Designing a minibinder for a pectinesterase inhibitor domain

A helical surface that mixes hydrophobic and charged side chains poses a chemical problem: a binder must cover the greasy patches without stripping water from polar groups it cannot partner. The target here, a pectinesterase inhibitor domain-containing protein from Fagales, presents such a surface to a 68-residue minibinder. Every structure and outcome below comes from computation, not from an experiment.

Target sequence: MAFKHYNFFSLVFLATTTILLAGHSHGRAIVMDPNDLCKNADNKQFCQAIVSNLTDPHDAMVSAIHKLVYASKNAKKLALKEGNSEEIDVCIENFEESIDNLKSGLDGLEGHDLPTLNINLSAALTNYVTCDDAFSESGKTNPLAETDAFLEEMASNCLYLSTIIH

Starting binder: MRELDSFEKFVLNILINMLKPNGVSDEEVKKVRDYFVNGSSQKVIKIYFKSDDDDEVIKKILELVDKA

Predicted starting complex, target first:
Amino acid sequence: MAFKHYNFFSLVFLATTTILLAGHSHGRAIVMDPNDLCKNADNKQFCQAIVSNLTDPHDAMVSAIHKLVYASKNAKKLALKEGNSEEIDVCIENFEESIDNLKSGLDGLEGHDLPTLNINLSAALTNYVTCDDAFSESGKTNPLAETDAFLEEMASNCLYLSTIIH
Amino acid sequence: MRELDSFEKFVLNILINMLKPNGVSDEEVKKVRDYFVNGSSQKVIKIYFKSDDDDEVIKKILELVDKA
Repeated sequence: MAFKHYNFFSLVFLATTTILLAGHSHGRAIVMDPNDLCKNADNKQFCQAIVSNLTDPHDAMVSAIHKLVYASKNAKKLALKEGNSEEIDVCIENFEESIDNLKSGLDGLEGHDLPTLNINLSAALTNYVTCDDAFSESGKTNPLAETDAFLEEMASNCLYLSTIIH
Repeated sequence: MRELDSFEKFVLNILINMLKPNGVSDEEVKKVRDYFVNGSSQKVIKIYFKSDDDDEVIKKILELVDKA
């Protein structure tokens, strides 16, 4: 599959370790920058999009939480455009809960309470999974499936970043 | 049309649903979609991740696409 590109995610990430980017190489060797916050992330493209050029794990975590709140607000707007159903109501409720959980996690981070940060990040991840599970358990196709997958990946990257905060 | 990955699909879907309610014409929405799919999805994704304000995201994306 082309790097391009893609099977980027599936394969990838799977985490085979096709890990490489260097300006002079088209082989997929990874050049690890010691200041790369994403060097050990399972999904480096996601991680790098979230952290941008930040090198301080605390600043990266603050930024990542804000981005996930924003993405969760966008997900709620998408859910509101779907027709009324029990499953969509579950998704809307869980997206709202995830935003509250993320804000509590941010408070934990700023108070230097890493257990509170981790508990609330995990709760937000569970919120996104709960939306997907509502459809799966009903035997219905989830019209928000790609939205949930994205939010779950963002939450997973937030949890990764939390492991490198001192 | 190339197949977008899950990450690209989500970002594009969010952006399209952000543009239309904010009064962006169907013609401009098509330009954004075409730029994303055929041009530089990575530049658009970067703009989405650098801001948490819909108006700022829309402004920067339209500026990017209008220059292309």

Mutations always belong to the binder, and target residues are marked as such. Each variant is compared with the parent sequence, meaning the best design so far, and its mutations carry forward only if it improves on that parent.

Problem: Would the S6F/N13F variant outcompete the starting binder for the target?

Solution: No, it is predicted to lose. In the binder's first helix, S6 has no stable target contact and N13 only grazes target L78. With both as phenylalanine, no reliable binding pose emerges, a loss those sparse contacts do not explain.

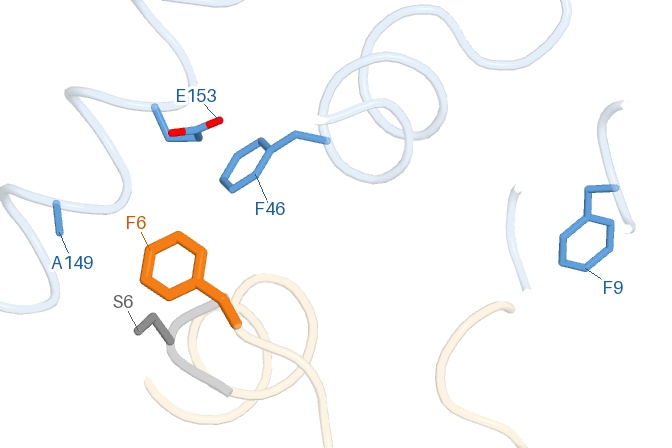
S6F near target F46, A149 and E153, with the old side chain gray, the new one orange and target residues blue. Dashes in these pictures mark polar contacts in a single prediction; only those that persist from model to model count as bonds in the text.

Problem: True or false: F7K/N13A/N17L/M18E would boost the binder's affinity.

Solution: False; predicted affinity goes down. In the parent's first helix, F7 rests against target F46, A49 and F150, while N17 hydrogen-bonds to target K81. The variant cannot be placed with confidence. A charge facing the hydrophobic patch and a lost polar side chain may both contribute.

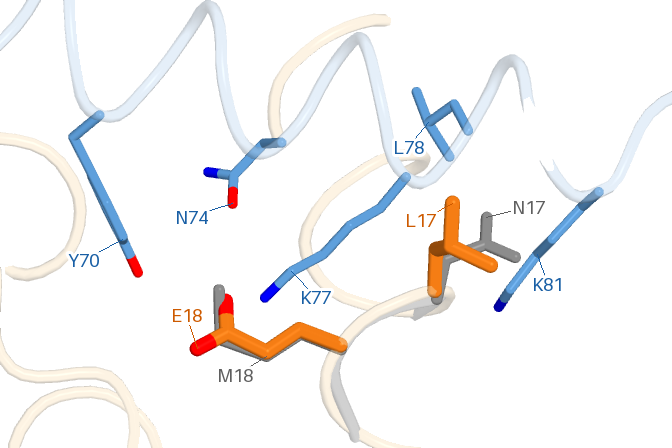
N17L and M18E beside target Y70, N74, L78 and K81.

Problem: Is the F49Y/D53W variant going to bind the target worse?

Solution: Yes, far worse in the prediction, with no dependable pose. Binder F49, in the third helix, nestles among target A49, I50, K67, F150 and M154, whereas loop residue D53 only brushes target Y70. Burying a hydroxyl in that largely nonpolar pocket may be costly, though the tryptophan could share the blame.

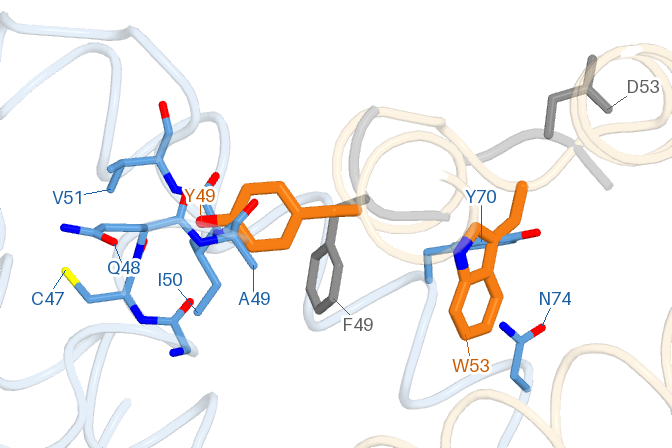
F49Y and D53W with target F46, A49, I50 and Y70.

Problem: Would the D54E variant outcompete the parent sequence?

Solution: No, it is expected to lose badly. From the binder's fourth helix, D54 hydrogen-bonds to target Y70 and forms a salt bridge with target K77. Glutamate keeps the charge yet leaves the pose uncertain, suggesting that side-chain length matters here.

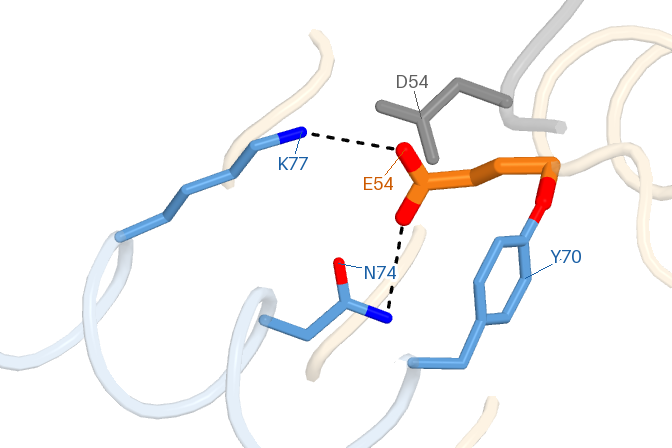
D54E beside target Y70, N74 and K77.

Problem: True or false: R2K would raise affinity.

Solution: False; computed affinity falls. Binder R2 lies in a loop with no lasting hold on the target, so the contacts cannot say why lysine leaves the binder without a clear pose.

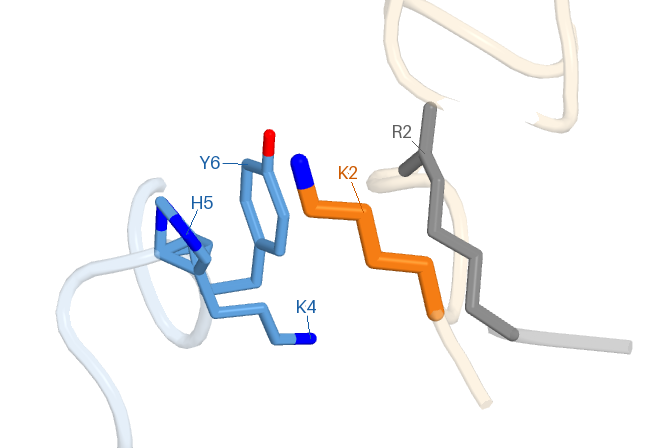
R2K with target K4, H5 and Y6.

Problem: Is the D54I variant going to bind worse?

Solution: Yes, it is modelled as worse. Isoleucine leans on target N74 and K77 but can form neither the aspartate's hydrogen bond nor its salt bridge. The binder shifts, and its K9 and F10 lose their packing against target E146 and T147, respectively. Nonpolar contact seems a poor substitute here.

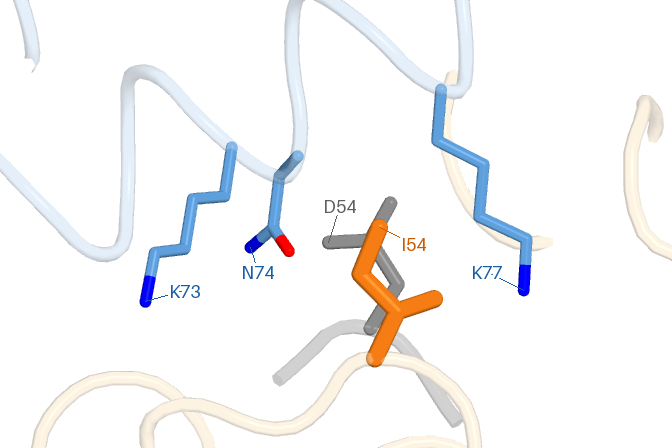
D54I beside target K73, N74 and K77.

Problem: Would the F49I/D53P variant beat the parent sequence to the target?

Solution: No, it is predicted to lose, and its placement is unreliable. Isoleucine may fill the pocket around target I50, F150 and M154 less well than the flat ring of binder F49, while proline may strain the binder's loop.

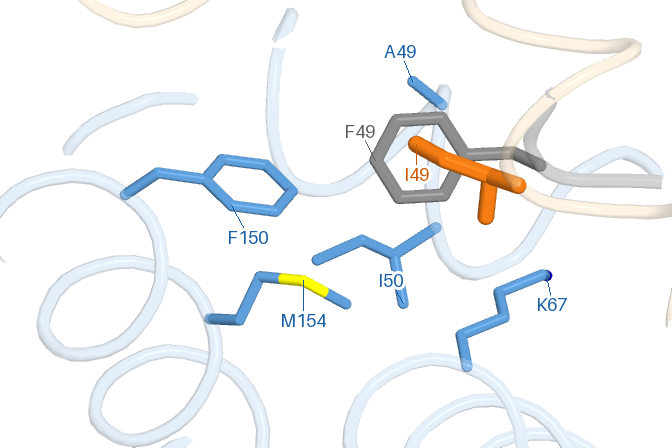
F49I among target A49, I50, K67, F150 and M154.

Problem: True or false: S51G would strengthen binding.

Solution: False; predicted affinity stays about level. Serine and glycine alike only skim target Y70 from this loop. Binder D54 gains a hydrogen bond to target N74, and binder V57 replaces D52 against target Y70. The parent sequence is kept.

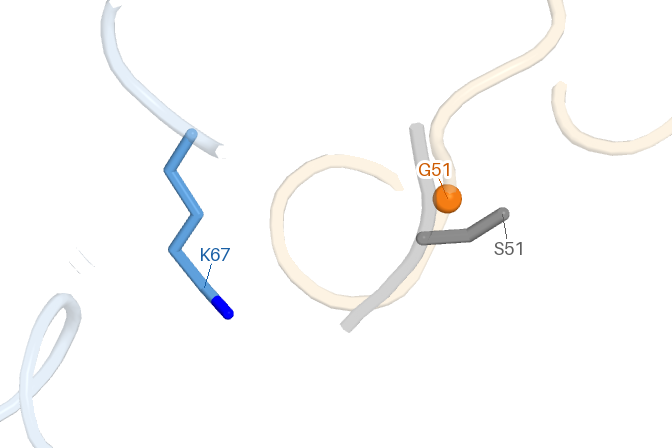
S51G near target K67.

Problem: Is the R2Y/E3L/D52E/D54I variant going to bind worse?

Solution: Yes, computed binding is worse, and the pose moves. Binder positions 2 and 3 still make no steady contact, and E52 lies against target Y70 as D52 did. Binder I54 again gives up the polar links to target Y70 and K77, a likely contributor since D54I also loses alone.

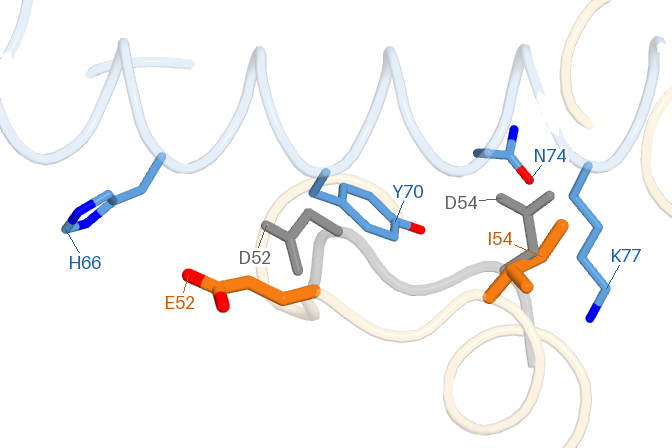
D54I and D52E with target H66, Y70, N74 and K77.

Problem: Would the D5M/F10L variant outcompete the parent sequence?

Solution: Yes, by a wide predicted margin, and it becomes the parent sequence. Binder M5 reaches from its loop to target Q45, where D5 had no stable contact. In the first helix, L10 meets target A149 and F150, where F10 met target T147 and F150. The binder resettles, its N13 hydrogen-bonding to target E146 and its I14 reaching target F150. The smaller leucine may permit this seating, but neither mutation is tested alone.

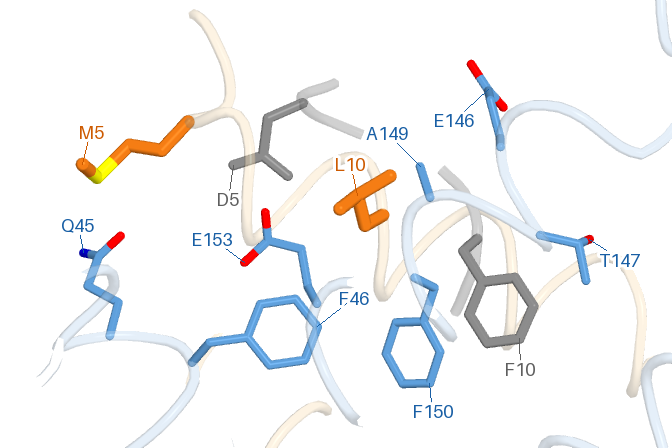
F10L and D5M with target Q45, T147, A149 and F150.

Problem: True or false: P21V would boost affinity.

Solution: True, predicted affinity rises sharply, and P21V joins the parent sequence. Proline touches only target K81, while valine covers target K77, L78 and K81. Binder Y48 also gains a hydrogen bond to target N74. Valine probably suits the leucine and the lysines' hydrocarbon stems, and removing proline may steady the first helix.

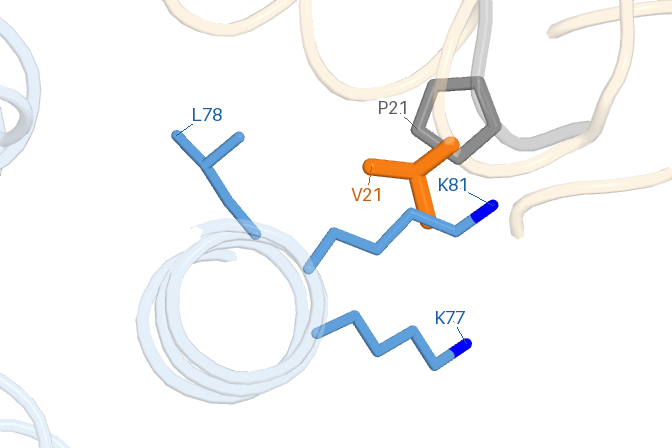
P21V beside target K77, L78 and K81.

Problem: Is the F49A/D54L variant going to bind worse?

Solution: Yes, far worse by prediction, with no trustworthy pose. Alanine removes the ring lodged against target I50, F150 and M154, and leucine cannot replace the aspartate's polar bonds to target Y70, N74 and K77. Both losses probably matter.

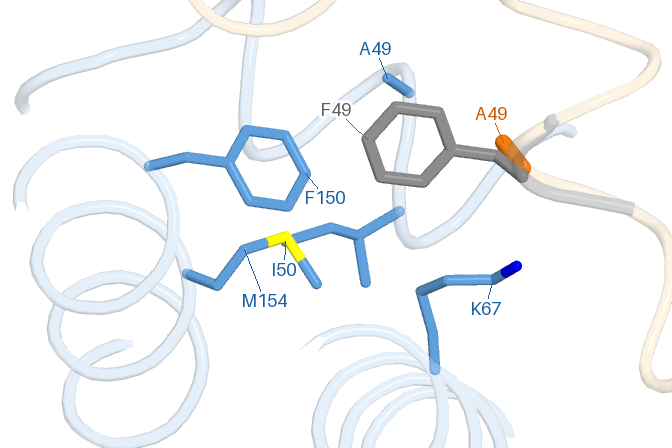
F49A among target A49, I50, K67, F150 and M154.

Problem: Would the I45D variant outcompete the parent sequence?

Solution: No, it is expected to lose heavily. Binder I45, in the third helix, scarcely reaches target A49, and aspartate finds no steady partner. Yet the pose shifts, parting binder F49 from target I50 and breaking the hydrogen bond from binder Y48 to target N74. Isoleucine may support the helix that presents both aromatic residues.

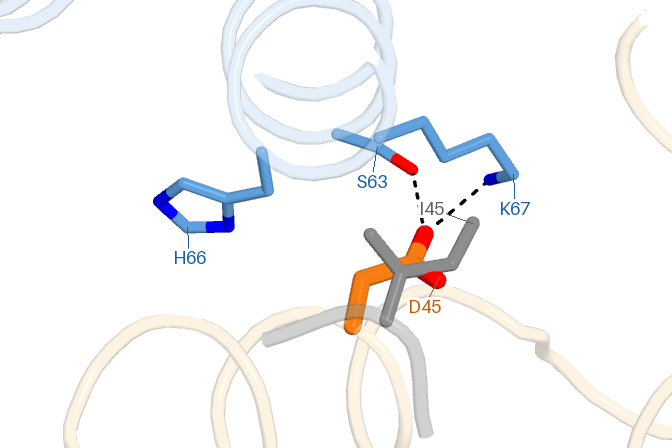
I45D with target S63, H66 and K67.

Problem: True or false: N13R/I14S/M18K/F49Y would improve affinity.

Solution: False; modelled affinity drops steeply, and no clear pose remains. In the parent, N13 hydrogen-bonds to target E146 and T147, I14 sits against target A71, N74 and F150, and M18 touches target N74. The variant rewrites this face and adds a hydroxyl at binder position 49, so no single cause can be assigned.

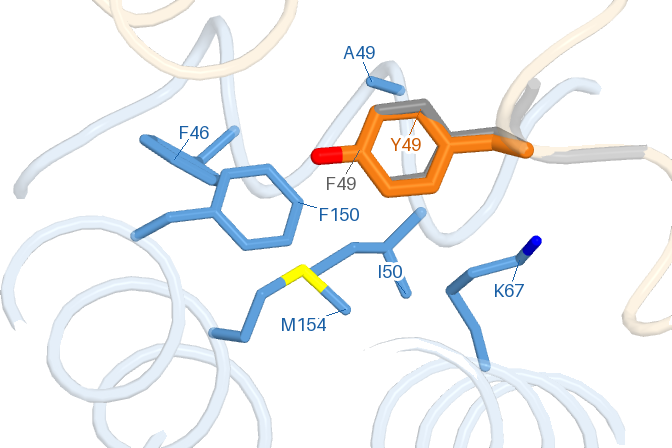
F49Y among target F46, A49, I50, F150 and M154.

Problem: Is the L10F/V21L/F49I/K50A variant going to bind worse?

Solution: Yes, it is predicted to be far worse. As the binder moves, its position 10 leaves target F46, E146 and A149 for target A75, L78 and T147. Binder L21 loses valine's contacts, I49 no longer reaches target M154, and position 50 stays peripheral. Hydrophobic character alone seems insufficient without matching shape.

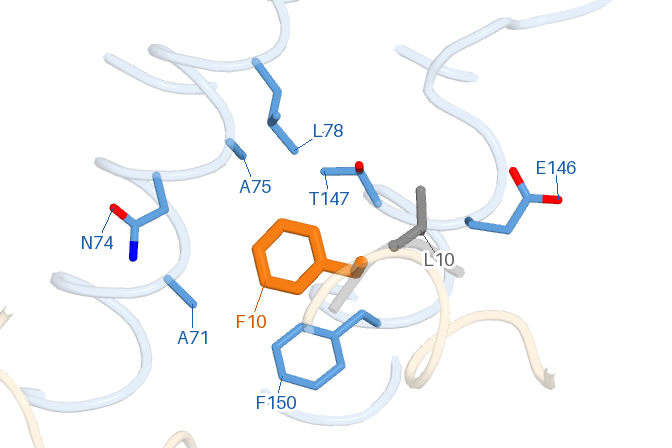
L10F with target A75, L78, T147 and F150.

Problem: Would the M5D/I14F/K50D/S51G variant outcompete the parent sequence?

Solution: Yes, it is predicted to win, and all four mutations carry forward. Binder F14 keeps isoleucine's contacts with target A71, N74 and F150 and adds target T147. Binder D5 hydrogen-bonds to target Q45, which M5 only grazes in the parent. Binder D50 stays marginal, and G51 gives up a backbone hydrogen bond to target K67. Fuller packing by the new ring is plausible, but its effect is not isolated.

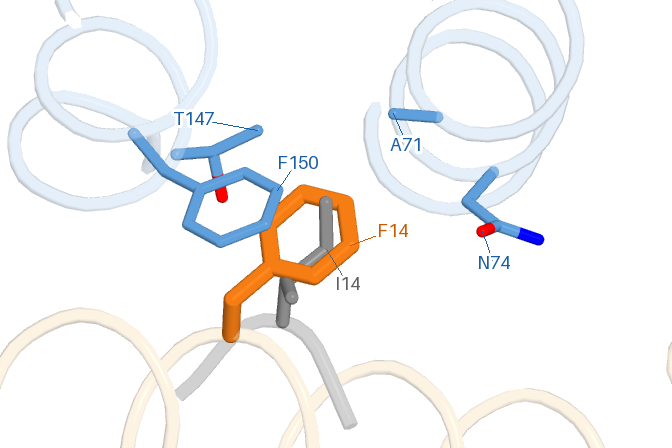
I14F among target A71, N74, T147 and F150.

Problem: True or false: F14D/F49N would boost affinity.

Solution: False; computed affinity goes far down. Both binder rings pack against target F150 in the parent. Their polar replacements instead hydrogen-bond around target Y70 in a different pose, apparently poor compensation for the lost hydrophobic burial.

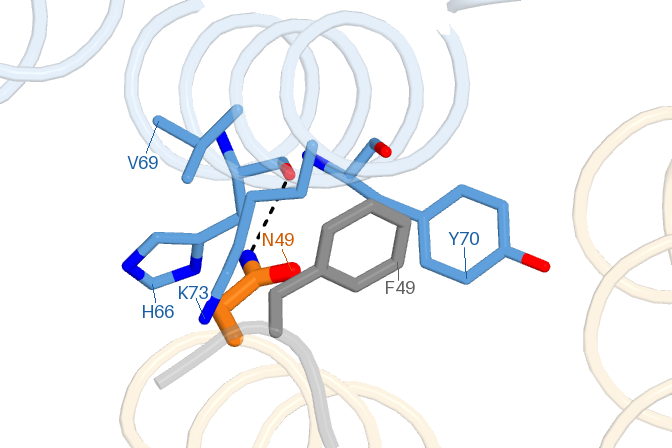
F49N with target H66, V69, Y70 and K73.

The best design overall differs from the start by F10L/I14F/P21V/K50D/S51G. It is predicted to bind far better, through a confidently modelled interface.

Final binder: MRELDSFEKLVLNFLINMLKVNGVSDEEVKKVRDYFVNGSSQKVIKIYFDGDDDDEVIKKILELVDKA

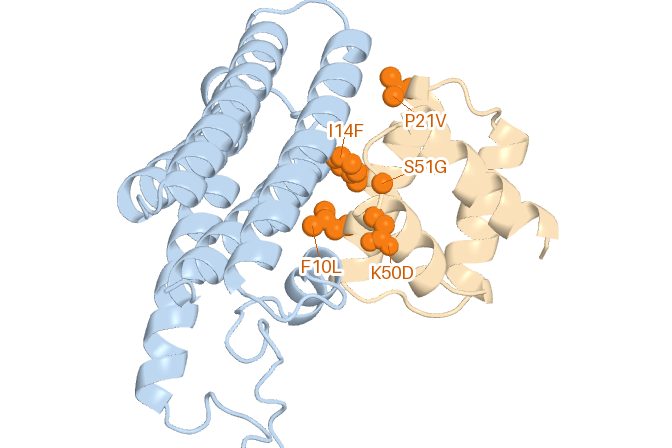
The final complex, with the target pale blue, the binder pale orange and side chains that differ from the start as orange spheres.

The predictions favor a hydrophobic center built around target F150, with phenylalanine at binder positions 14 and 49 and leucine at 10, although these preferences all come from combined mutations. Binder F7 extends the patch over target F46 and A49, and binder Y48 packs against target Y70 while hydrogen-bonding to target N74. At the edge, binder D5 and N13 offer hydrogen bonds to target Q45 and E146, respectively.

Single mutations give the clearest predicted preferences: valine at binder position 21 against target K77, L78 and K81, a short, negative aspartate at 54 for target Y70, N74 and K77, and isoleucine over aspartate at 45. The predictions disfavor polar or smaller replacements for the binder's F7, F14 and F49, and longer or nonpolar replacements for its D54. They also suggest caution away from the interface, where even R2K carries a cost.